# Editing a minibinder against a bacterial SRPBCC family protein

Target sequence: MASIQKELIIEVDAGRVWSVLRDVAHVDRLFAGVLTGARLDGDVRTVTFANGLVVRERIIGIDDARQRVVYSVLDQPFQHHSASMHVLPEEGERCRFIWISDFLPNSLVEMVSPLVEDGARVMKQNLESGRTPPP

Starting binder, 72 residues: DEDDDDEEDEEVLKALLRILIRFLRNFAAARASAGNGGGDGEYARRFDIRFVARLLKILLRYLRRRFERRRQ

This is the structural model for those sequences.
């Protein structure tokens, strides 16, 4: 099983980042520049990437106490996929963002890793620039 | 067993092919528009050559595995 862990510091308070992150139906606002659309129907979110990729994700859980969201990509070629985004407070109006993705087959790491890297970079830029809408 | 591995690889291969074909069709459509309308560069901004290259690399891995199994 492939496992990717991306960790970065965001120069925004953890509570503020979580208020945006927990709004799962509007994940395209958080990842503006990489995602061009999102819609939520029940517990399944469909996201559209700028490159035209369309992905369905089940929202497994939103944990406000831990400030952690878990989701799973439903579409092939994944045989298994689970991912989490977790926000931890840091000193000085900052937070630590931890994004873990676990999936099969292992061969998909070449496709997934750059998407995570680009997503993390763009998300950080959006949050720090104030481009994400307030809750 | 061997049949289960072939079925799993085939499903992954088909899914990768579907994604790749979608991207190639989008490129061809954008190229046809550019040829008719003259050079706004829209197809270049939409076509993600790096993503396609990554898909192709994975796809070729699966095709090589399929070829090796047929030789056995």

The site on this bacterial SRPBCC family protein included a helical stretch from Ser107 to Leu115, the nearby Pro105, a loop bearing Gln76 and Pro77, and a loop and strand from Ala50 to Val54. The binder's first helix lay against Pro105, Gln76, Pro77 and Asn51, while its second mainly faced the helical stretch and also reached Asn51 and Leu53.

All structures and binding effects here were computed, not measured, and may be mistaken. Each step edited the incumbent, the best binder up to that point.

## Step 1: Asp48 to His

Changing Asp48 to His made predicted binding much weaker. On the binder's second helix, Asp48 had rested against target Asn51 and hydrogen-bonded to it. The variant had no reliable placement on the target. The bulkier imidazole ring may have fitted poorly beside that loop. The starting design remained the incumbent.

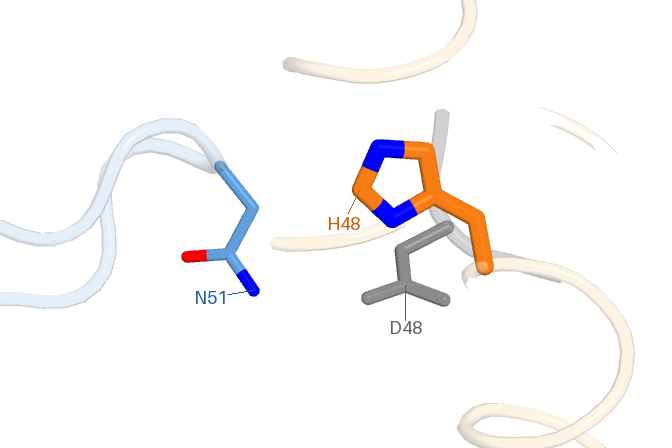
Asp48 to His beside target Asn51, with the old side chain in gray, the new in orange and target residues in blue. Only one of the repeated predictions is pictured each time, with dashes for its possible hydrogen bonds; some don't hold up in repeat predictions, and the text doesn't count them.

## Step 2: Ile19 to Met

With Ile19 changed to Met, predicted binding was stronger. From the first helix, Ile19 had touched target Pro77; methionine kept that contact and reached Met111 too. Its longer, flexible side chain probably bridged these nonpolar residues more easily. Elsewhere, binder Arg45 met target Asn51, and binder Ile58 lost its packing on Met111. This variant became the incumbent.

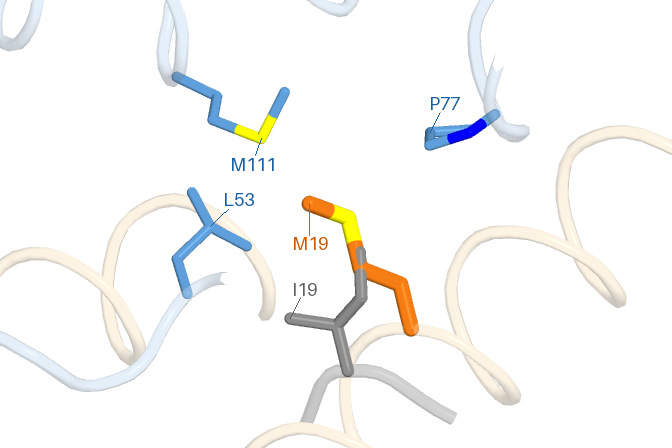
Ile19 to Met, with target Leu53, Pro77 and Met111.

## Step 3: Phe23 to Val, Tyr43 to Gln, Lys57 to Arg, Glu68 to Ala

Together, Phe23 to Val, Tyr43 to Gln, Lys57 to Arg and Glu68 to Ala gave stronger predicted binding. On the first helix, Val23 kept phenylalanine's contacts with target Asn51 and Leu53 but not Gly52. On the second, Arg57 preserved the salt bridge to target Glu110, while positions 43 and 68 had no lasting contact before or after.

New hydrogen bonds reached the target backbone, from binder Arg22 to Gly52 and from binder Asn26 to Ala50 and Asn51. Binder Arg45 and Asp48 stopped packing on Asn51, and Ile58 left target Leu108. The smaller valine may have let the helix settle closer, but no edit was tested separately. All four were carried forward.

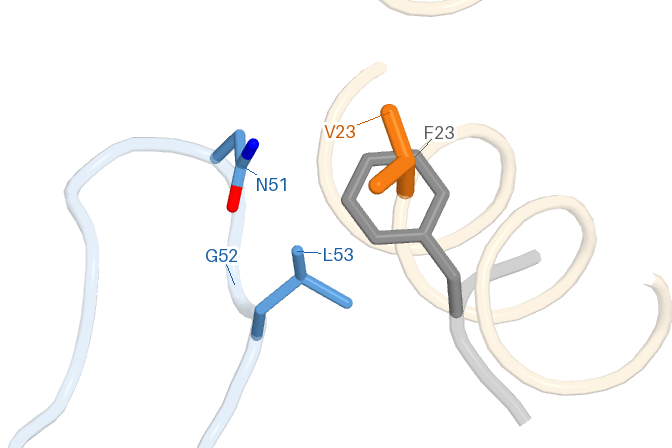
Phe23 to Val, with target Asn51, Gly52 and Leu53.

## Step 4: Asn26 to Leu

Predicted binding became far weaker when Asn26 was changed to Leu. This first-helix asparagine had hydrogen-bonded to the backbone of target Ala50 and Asn51. Leucine, which has no polar side-chain group, simply lay against Gly52 and Leu53. Binder Arg22 also lost its bond to Gly52, and Met19 lost target Leu53 and Met111. Fresh packing by the second helix apparently could not replace the polar anchor, and the edit was dropped.

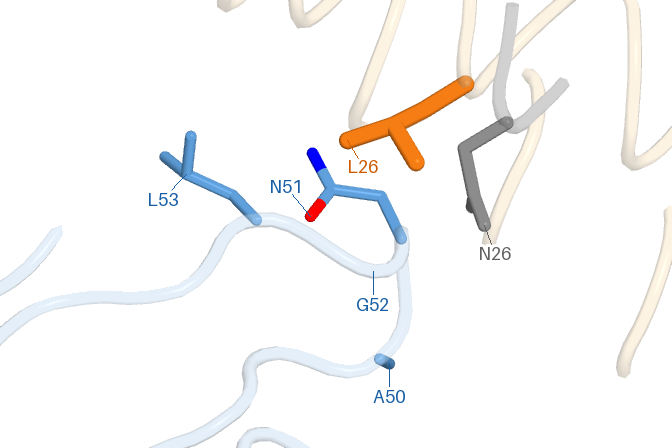
Asn26 to Leu, with target Ala50, Asn51, Gly52 and Leu53.

## Step 5: Glu11 to Gln, Ile58 to His

Pairing Glu11 to Gln with Ile58 to His left predicted binding much weaker. Glu11 on the first helix had only grazed target Gln76, whereas Ile58 on the second had nestled against Glu110 and Met111. No dependable complex emerged. A polar ring in that packing position seemed the likelier cause, though the edits were not separated. Neither was kept.

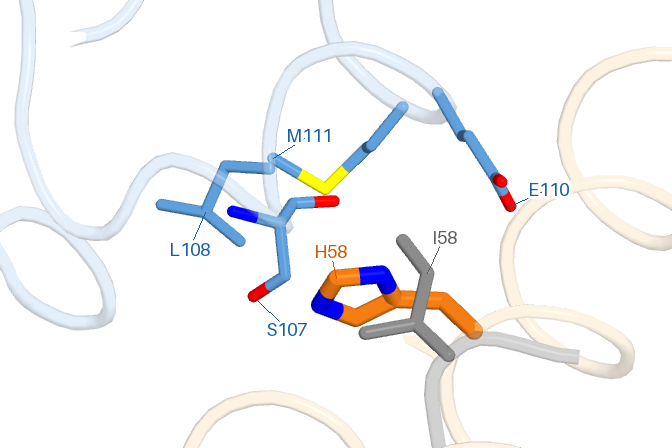
Ile58 to His, with target Ser107, Leu108, Glu110 and Met111.

## Step 6: Ile58 to Val

On its own, Ile58 to Val weakened predicted binding. One carbon shorter, valine only brushed target Ser107, Leu108, Glu110 and Met111. Binder Leu55 also lost Met111, although binder Phe47 gained target Leu115 and Asp118. In this setting, the smaller side chain probably left the packing between the helices looser. The incumbent stood.

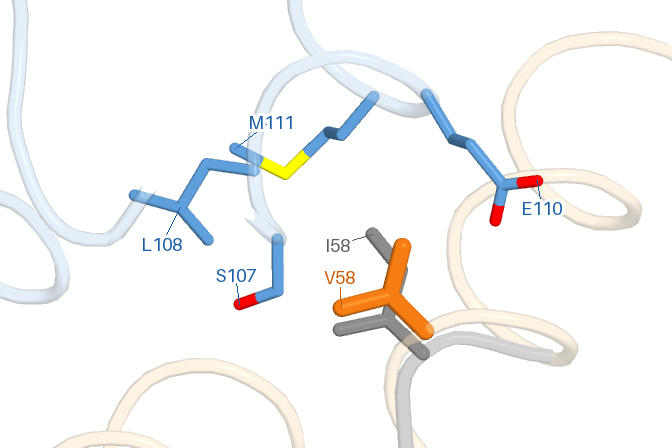
Ile58 to Val, with target Ser107, Leu108, Glu110 and Met111.

## Step 7: Glu8 to His, Arg54 to Phe, Arg57 to Tyr, Tyr62 to Leu

Far weaker predicted binding followed Glu8 to His, Arg54 to Phe, Arg57 to Tyr and Tyr62 to Leu. Glu8 had been at the fringe, near target Gln79. The others lined the second helix: Arg54 against target Glu110 and Pro114, Arg57 paired with Glu110, and Tyr62 hydrogen-bonded to Ser107. The variant's position was uncertain. Removing both the salt bridge and the hydrogen bond plausibly contributed, and the set was discarded.

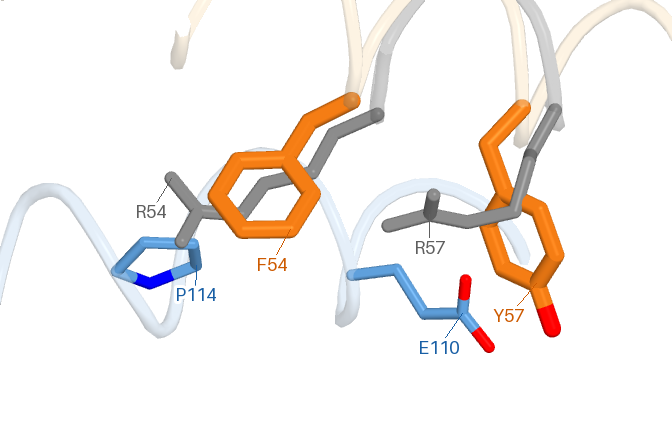
Arg54 to Phe and Arg57 to Tyr, with target Glu110 and Pro114.

## Step 8: Glu8 to Arg, Ile58 to Phe

The variant with Glu8 to Arg and Ile58 to Phe had much weaker predicted binding. It reversed a peripheral charge near target Gln79 and put a large ring where isoleucine had met Glu110 and Met111. No trustworthy arrangement was found. Phenylalanine may have been too bulky despite being nonpolar, but the charge reversal could also have mattered. The incumbent was retained.

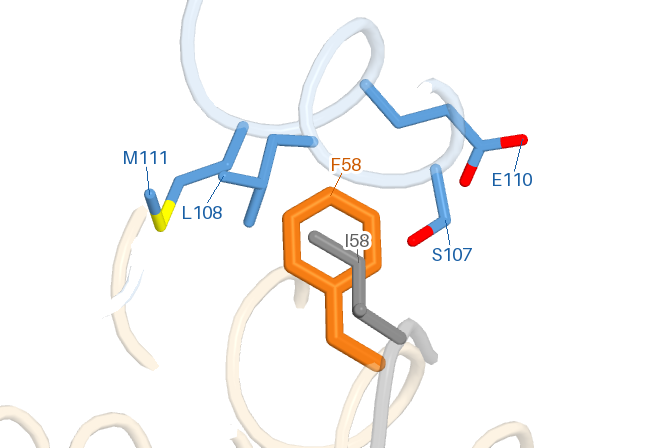
Ile58 to Phe, with target Ser107, Leu108, Glu110 and Met111.

## Step 9: Arg18 to Ile, Gln43 to Met, Leu55 to Asp, Tyr62 to Phe

Combining Arg18 to Ile, Gln43 to Met, Leu55 to Asp and Tyr62 to Phe made predicted binding far weaker. Gln43 had no regular partner, but Arg18 and Tyr62 had hydrogen-bonded to target Gln76 and Ser107, and their replacements lacked the necessary groups. Asp55 put a charge where leucine had covered target Met111. Any of these could explain why the variant had no clear binding position. None was adopted.

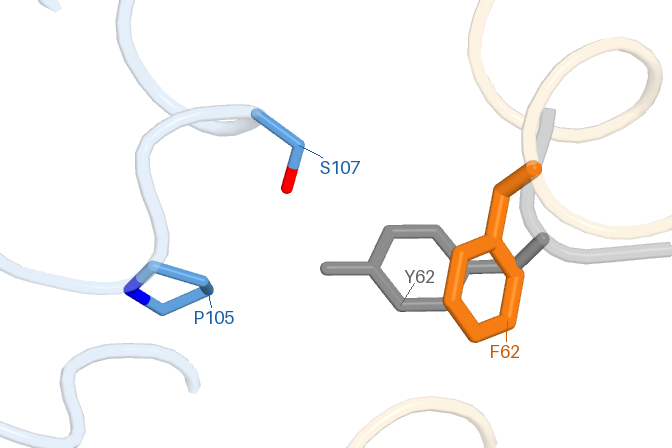
Tyr62 to Phe, overlaid on the incumbent's pose, with target Pro105 and Ser107.

## Step 10: Asn26 to Asp

Asn26 to Asp sharply weakened predicted binding. Aspartate still touched target Gly52 but made neither backbone hydrogen bond to Ala50 or Asn51. Binder Arg22 lost its bond to Gly52, and Val23 lost target Leu53. Aspartate is about asparagine's size but, like leucine, lacks its hydrogen-bond donor, which suggested that the loop needed the amide. Asn26 stayed.

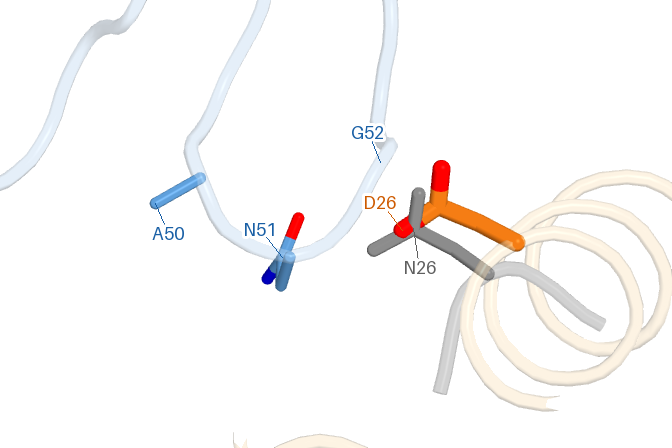
Asn26 to Asp, with target Ala50, Asn51 and Gly52.

## Step 11: Asn26 to Leu, Tyr62 to Asn

With Asn26 to Leu and Tyr62 to Asn, predicted binding was much weaker. The edits altered the binder's links to the Ala50–Asn51 backbone and to Ser107, at opposite ends of the target site, and the complex could not be modelled reliably. Leu26 alone had been very costly in step 4, so this revealed little about Asn62. Both were dropped.

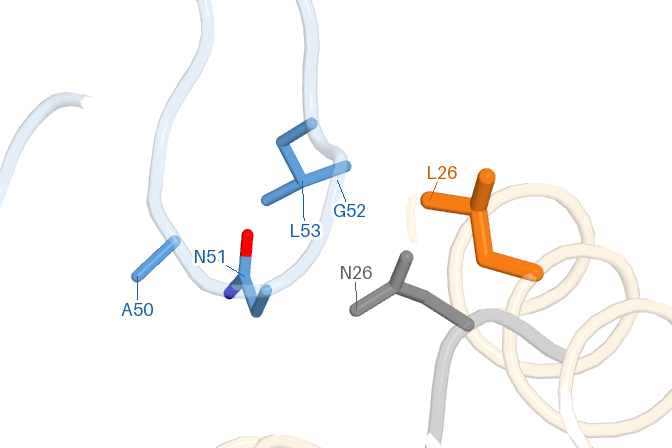
Asn26 to Leu, with target Ala50, Asn51, Gly52 and Leu53.

## Step 12: Tyr62 to Asn

Tyr62 to Asn alone gave weaker predicted binding. Late in the second helix, tyrosine had both leaned on target Ser107 and hydrogen-bonded to it. Asparagine made no persistent contact, probably because it was too short to reach. The incumbent was unchanged.

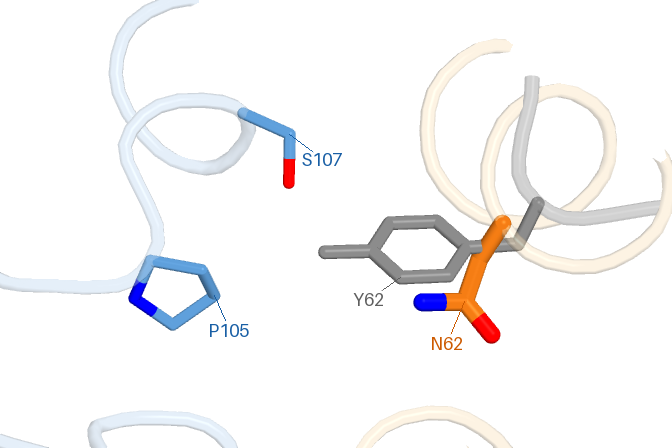
Tyr62 to Asn, with target Pro105 and Ser107.

## Step 13: Ala15 to Tyr, Tyr62 to Phe

Predicted binding was far weaker after Ala15 to Tyr and Tyr62 to Phe. The small Ala15 on the first helix had sat against target Gln76 and Pro77, where a tyrosine may not have had room. Phe62 lacked the hydroxyl for bonding to target Ser107. With no credible placement and two edits at once, the cause remained open. The pair was set aside.

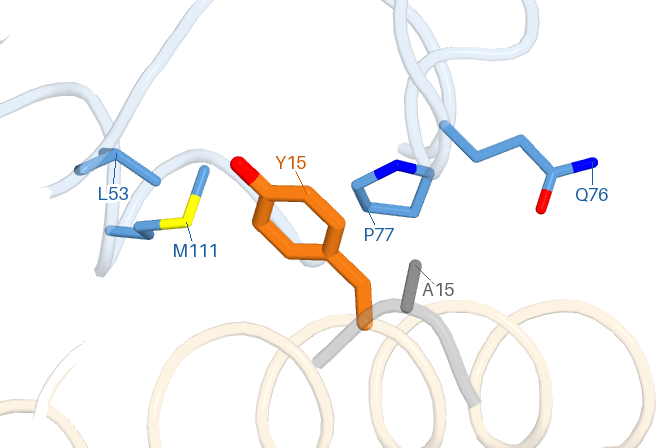
Ala15 to Tyr, with target Leu53, Gln76, Pro77 and Met111.

## Step 14: Tyr62 to Gln

Changing Tyr62 to Gln weakened predicted binding. Longer than asparagine, glutamine kept a hydrogen bond to target Ser107, but it did not reproduce the packing. The bond alone thus seemed insufficient, with tyrosine's ring probably contributing too. Tyr62 was retained.

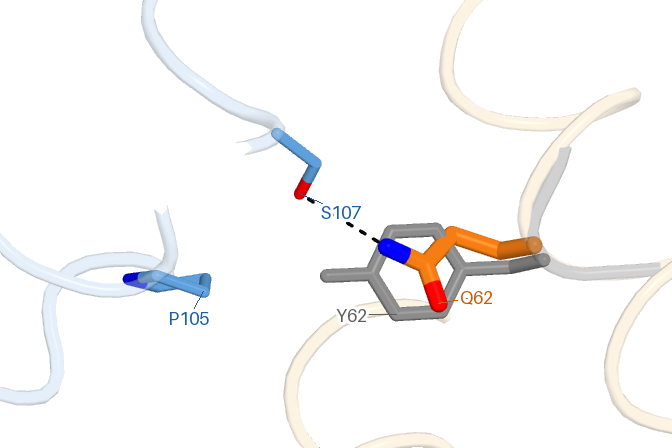
Tyr62 to Gln, with target Pro105 and Ser107.

## Step 15: Phe47 to Asp, Asp48 to Thr

Phe47 to Asp with Asp48 to Thr produced stronger predicted binding. Neither second-helix residue had a lasting target contact in the incumbent. Afterwards, Asp47 still had none, Thr48 just skimmed target Asn51, and binder Asn26 lost its bond to Ala50 while keeping the one to Asn51. The contacts did not explain the gain. Both edits entered the new incumbent.

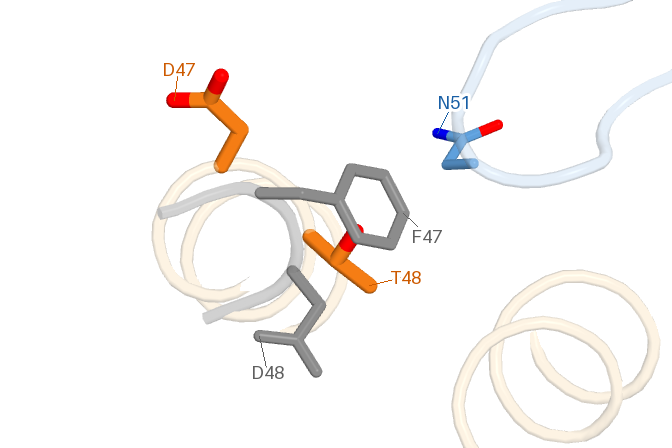
Phe47 to Asp and Asp48 to Thr, with target Asn51.

## Step 16: Ala44 to Thr, Ile58 to Val

Ala44 to Thr and Ile58 to Val left predicted binding about the same. On the second helix, Thr44 reached target Ala50, where alanine had made no steady contact. Val58 gave up isoleucine's packing and only lightly met Ser107 and Glu110. Binder Asp47 also came near target Asp118, a like charge. The new contact may have offset the looser valine, but the incumbent stayed.

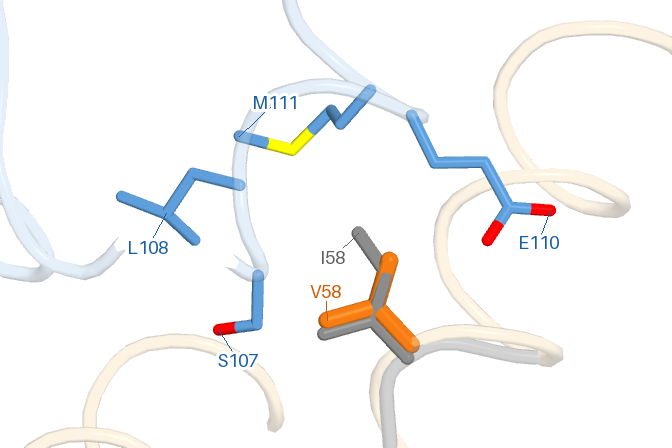
Ile58 to Val, with target Ser107, Leu108, Glu110 and Met111.

## Step 17: Arg22 to Phe, Arg57 to Gln

After Arg22 to Phe and Arg57 to Gln, predicted binding was much weaker. Arg22 had lain against target Leu53, and Arg57 had formed a salt bridge with Glu110, which neutral glutamine could not do. The variant found no well-defined position. The lost charge pair, a rigid ring beside the target strand, or both may have been responsible. Neither edit was kept.

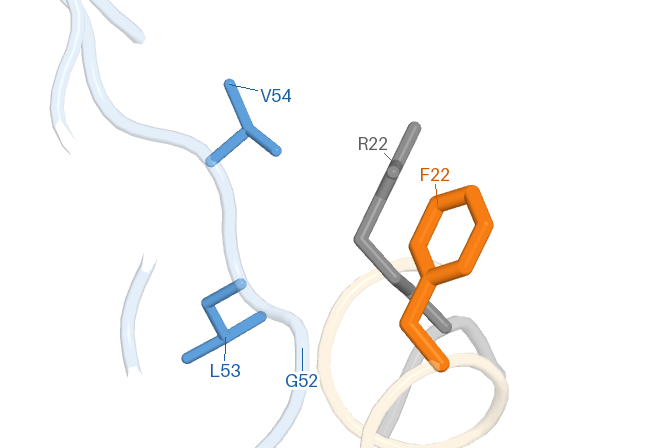
Arg22 to Phe, with target Gly52, Leu53 and Val54.

## Step 18: Val12 to Ile, Arg22 to Val, Arg54 to Gly, Ile58 to Val

Predicted binding was essentially unchanged by Val12 to Ile, Arg22 to Val, Arg54 to Gly and Ile58 to Val. Ile12 still met target Pro105, and Val22 kept Leu53 and added Gly52. Gly54 lost arginine's contact with Pro114, while Val58 traded Met111 for Ser107 and Leu108, keeping Glu110. Binder Gln43 reached target Arg121, and binder Asp47 pressed against the like-charged Asp118. Gains and losses perhaps cancelled, and the incumbent was not replaced.

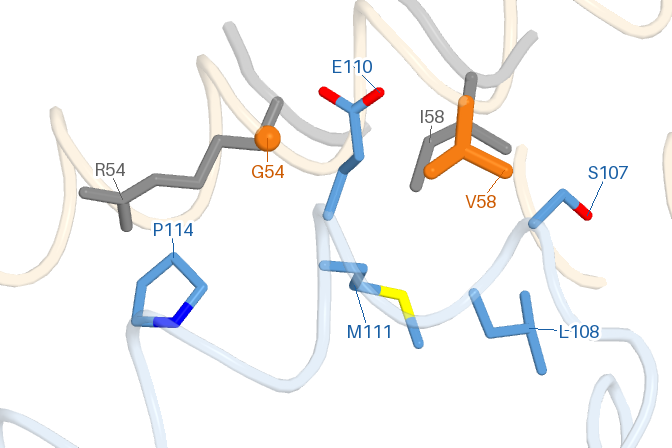
Arg54 to Gly and Ile58 to Val, with target Ser107, Leu108, Glu110, Met111 and Pro114.

## The final design

The best design came from step 15 and carried Ile19 to Met, Phe23 to Val, Tyr43 to Gln, Phe47 to Asp, Asp48 to Thr, Lys57 to Arg and Glu68 to Ala. Its predicted binding was far stronger than the starting design's, and its interface was modelled with confidence.

Final binder: DEDDDDEEDEEVLKALLRMLIRVLRNFAAARASAGNGGGDGEQARRDTIRFVARLLRILLRYLRRRFARRRQ

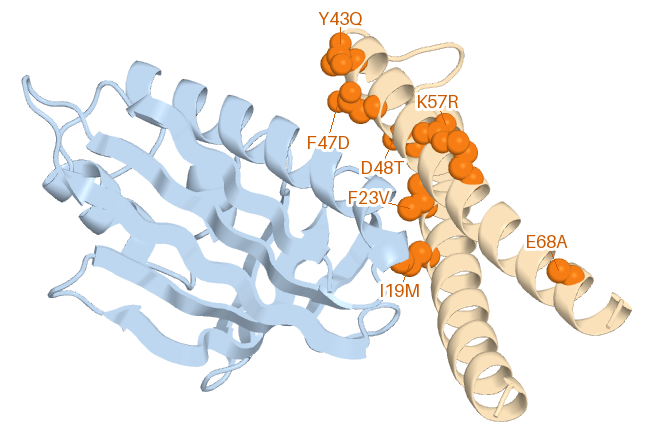
The whole final complex, with the target in pale blue, the binder in pale orange and side chains that differ from the start as orange spheres.

## What this target wants from a binder

The predictions favored a nonpolar center, with binder Met19, Phe51, Leu55 and Ile58 gathered around target Met111. Flexible methionine suited position 19, spanning target Leu53, Pro77 and Met111. At 58, isoleucine was the safest choice: valine weakened predicted binding alone and broke even only alongside other edits. Binder Val12, Ala15, Leu16 and Val23 extended the packing to target Pro105, Pro77 and Leu53.

Around that center, the predictions favored an amide at binder position 26 for the backbone of target Asn51, and tyrosine at 62 for both packing and hydrogen bonding to Ser107. Leucine or aspartate at 26, and asparagine or glutamine at 62, were substitutions to avoid. The final design also placed Arg57 and Arg61 against target Glu110 and Arg18 against Gln76, whereas its arginines at 22 and 54 appeared replaceable in combination with other edits.

The predictions also disfavored histidine at 48. Rings at 15, 22 or 58, a charge at 55 and loss of the positive charge at 57 all accompanied much weaker predicted binding, though only in combined edits, so those cautions were less certain.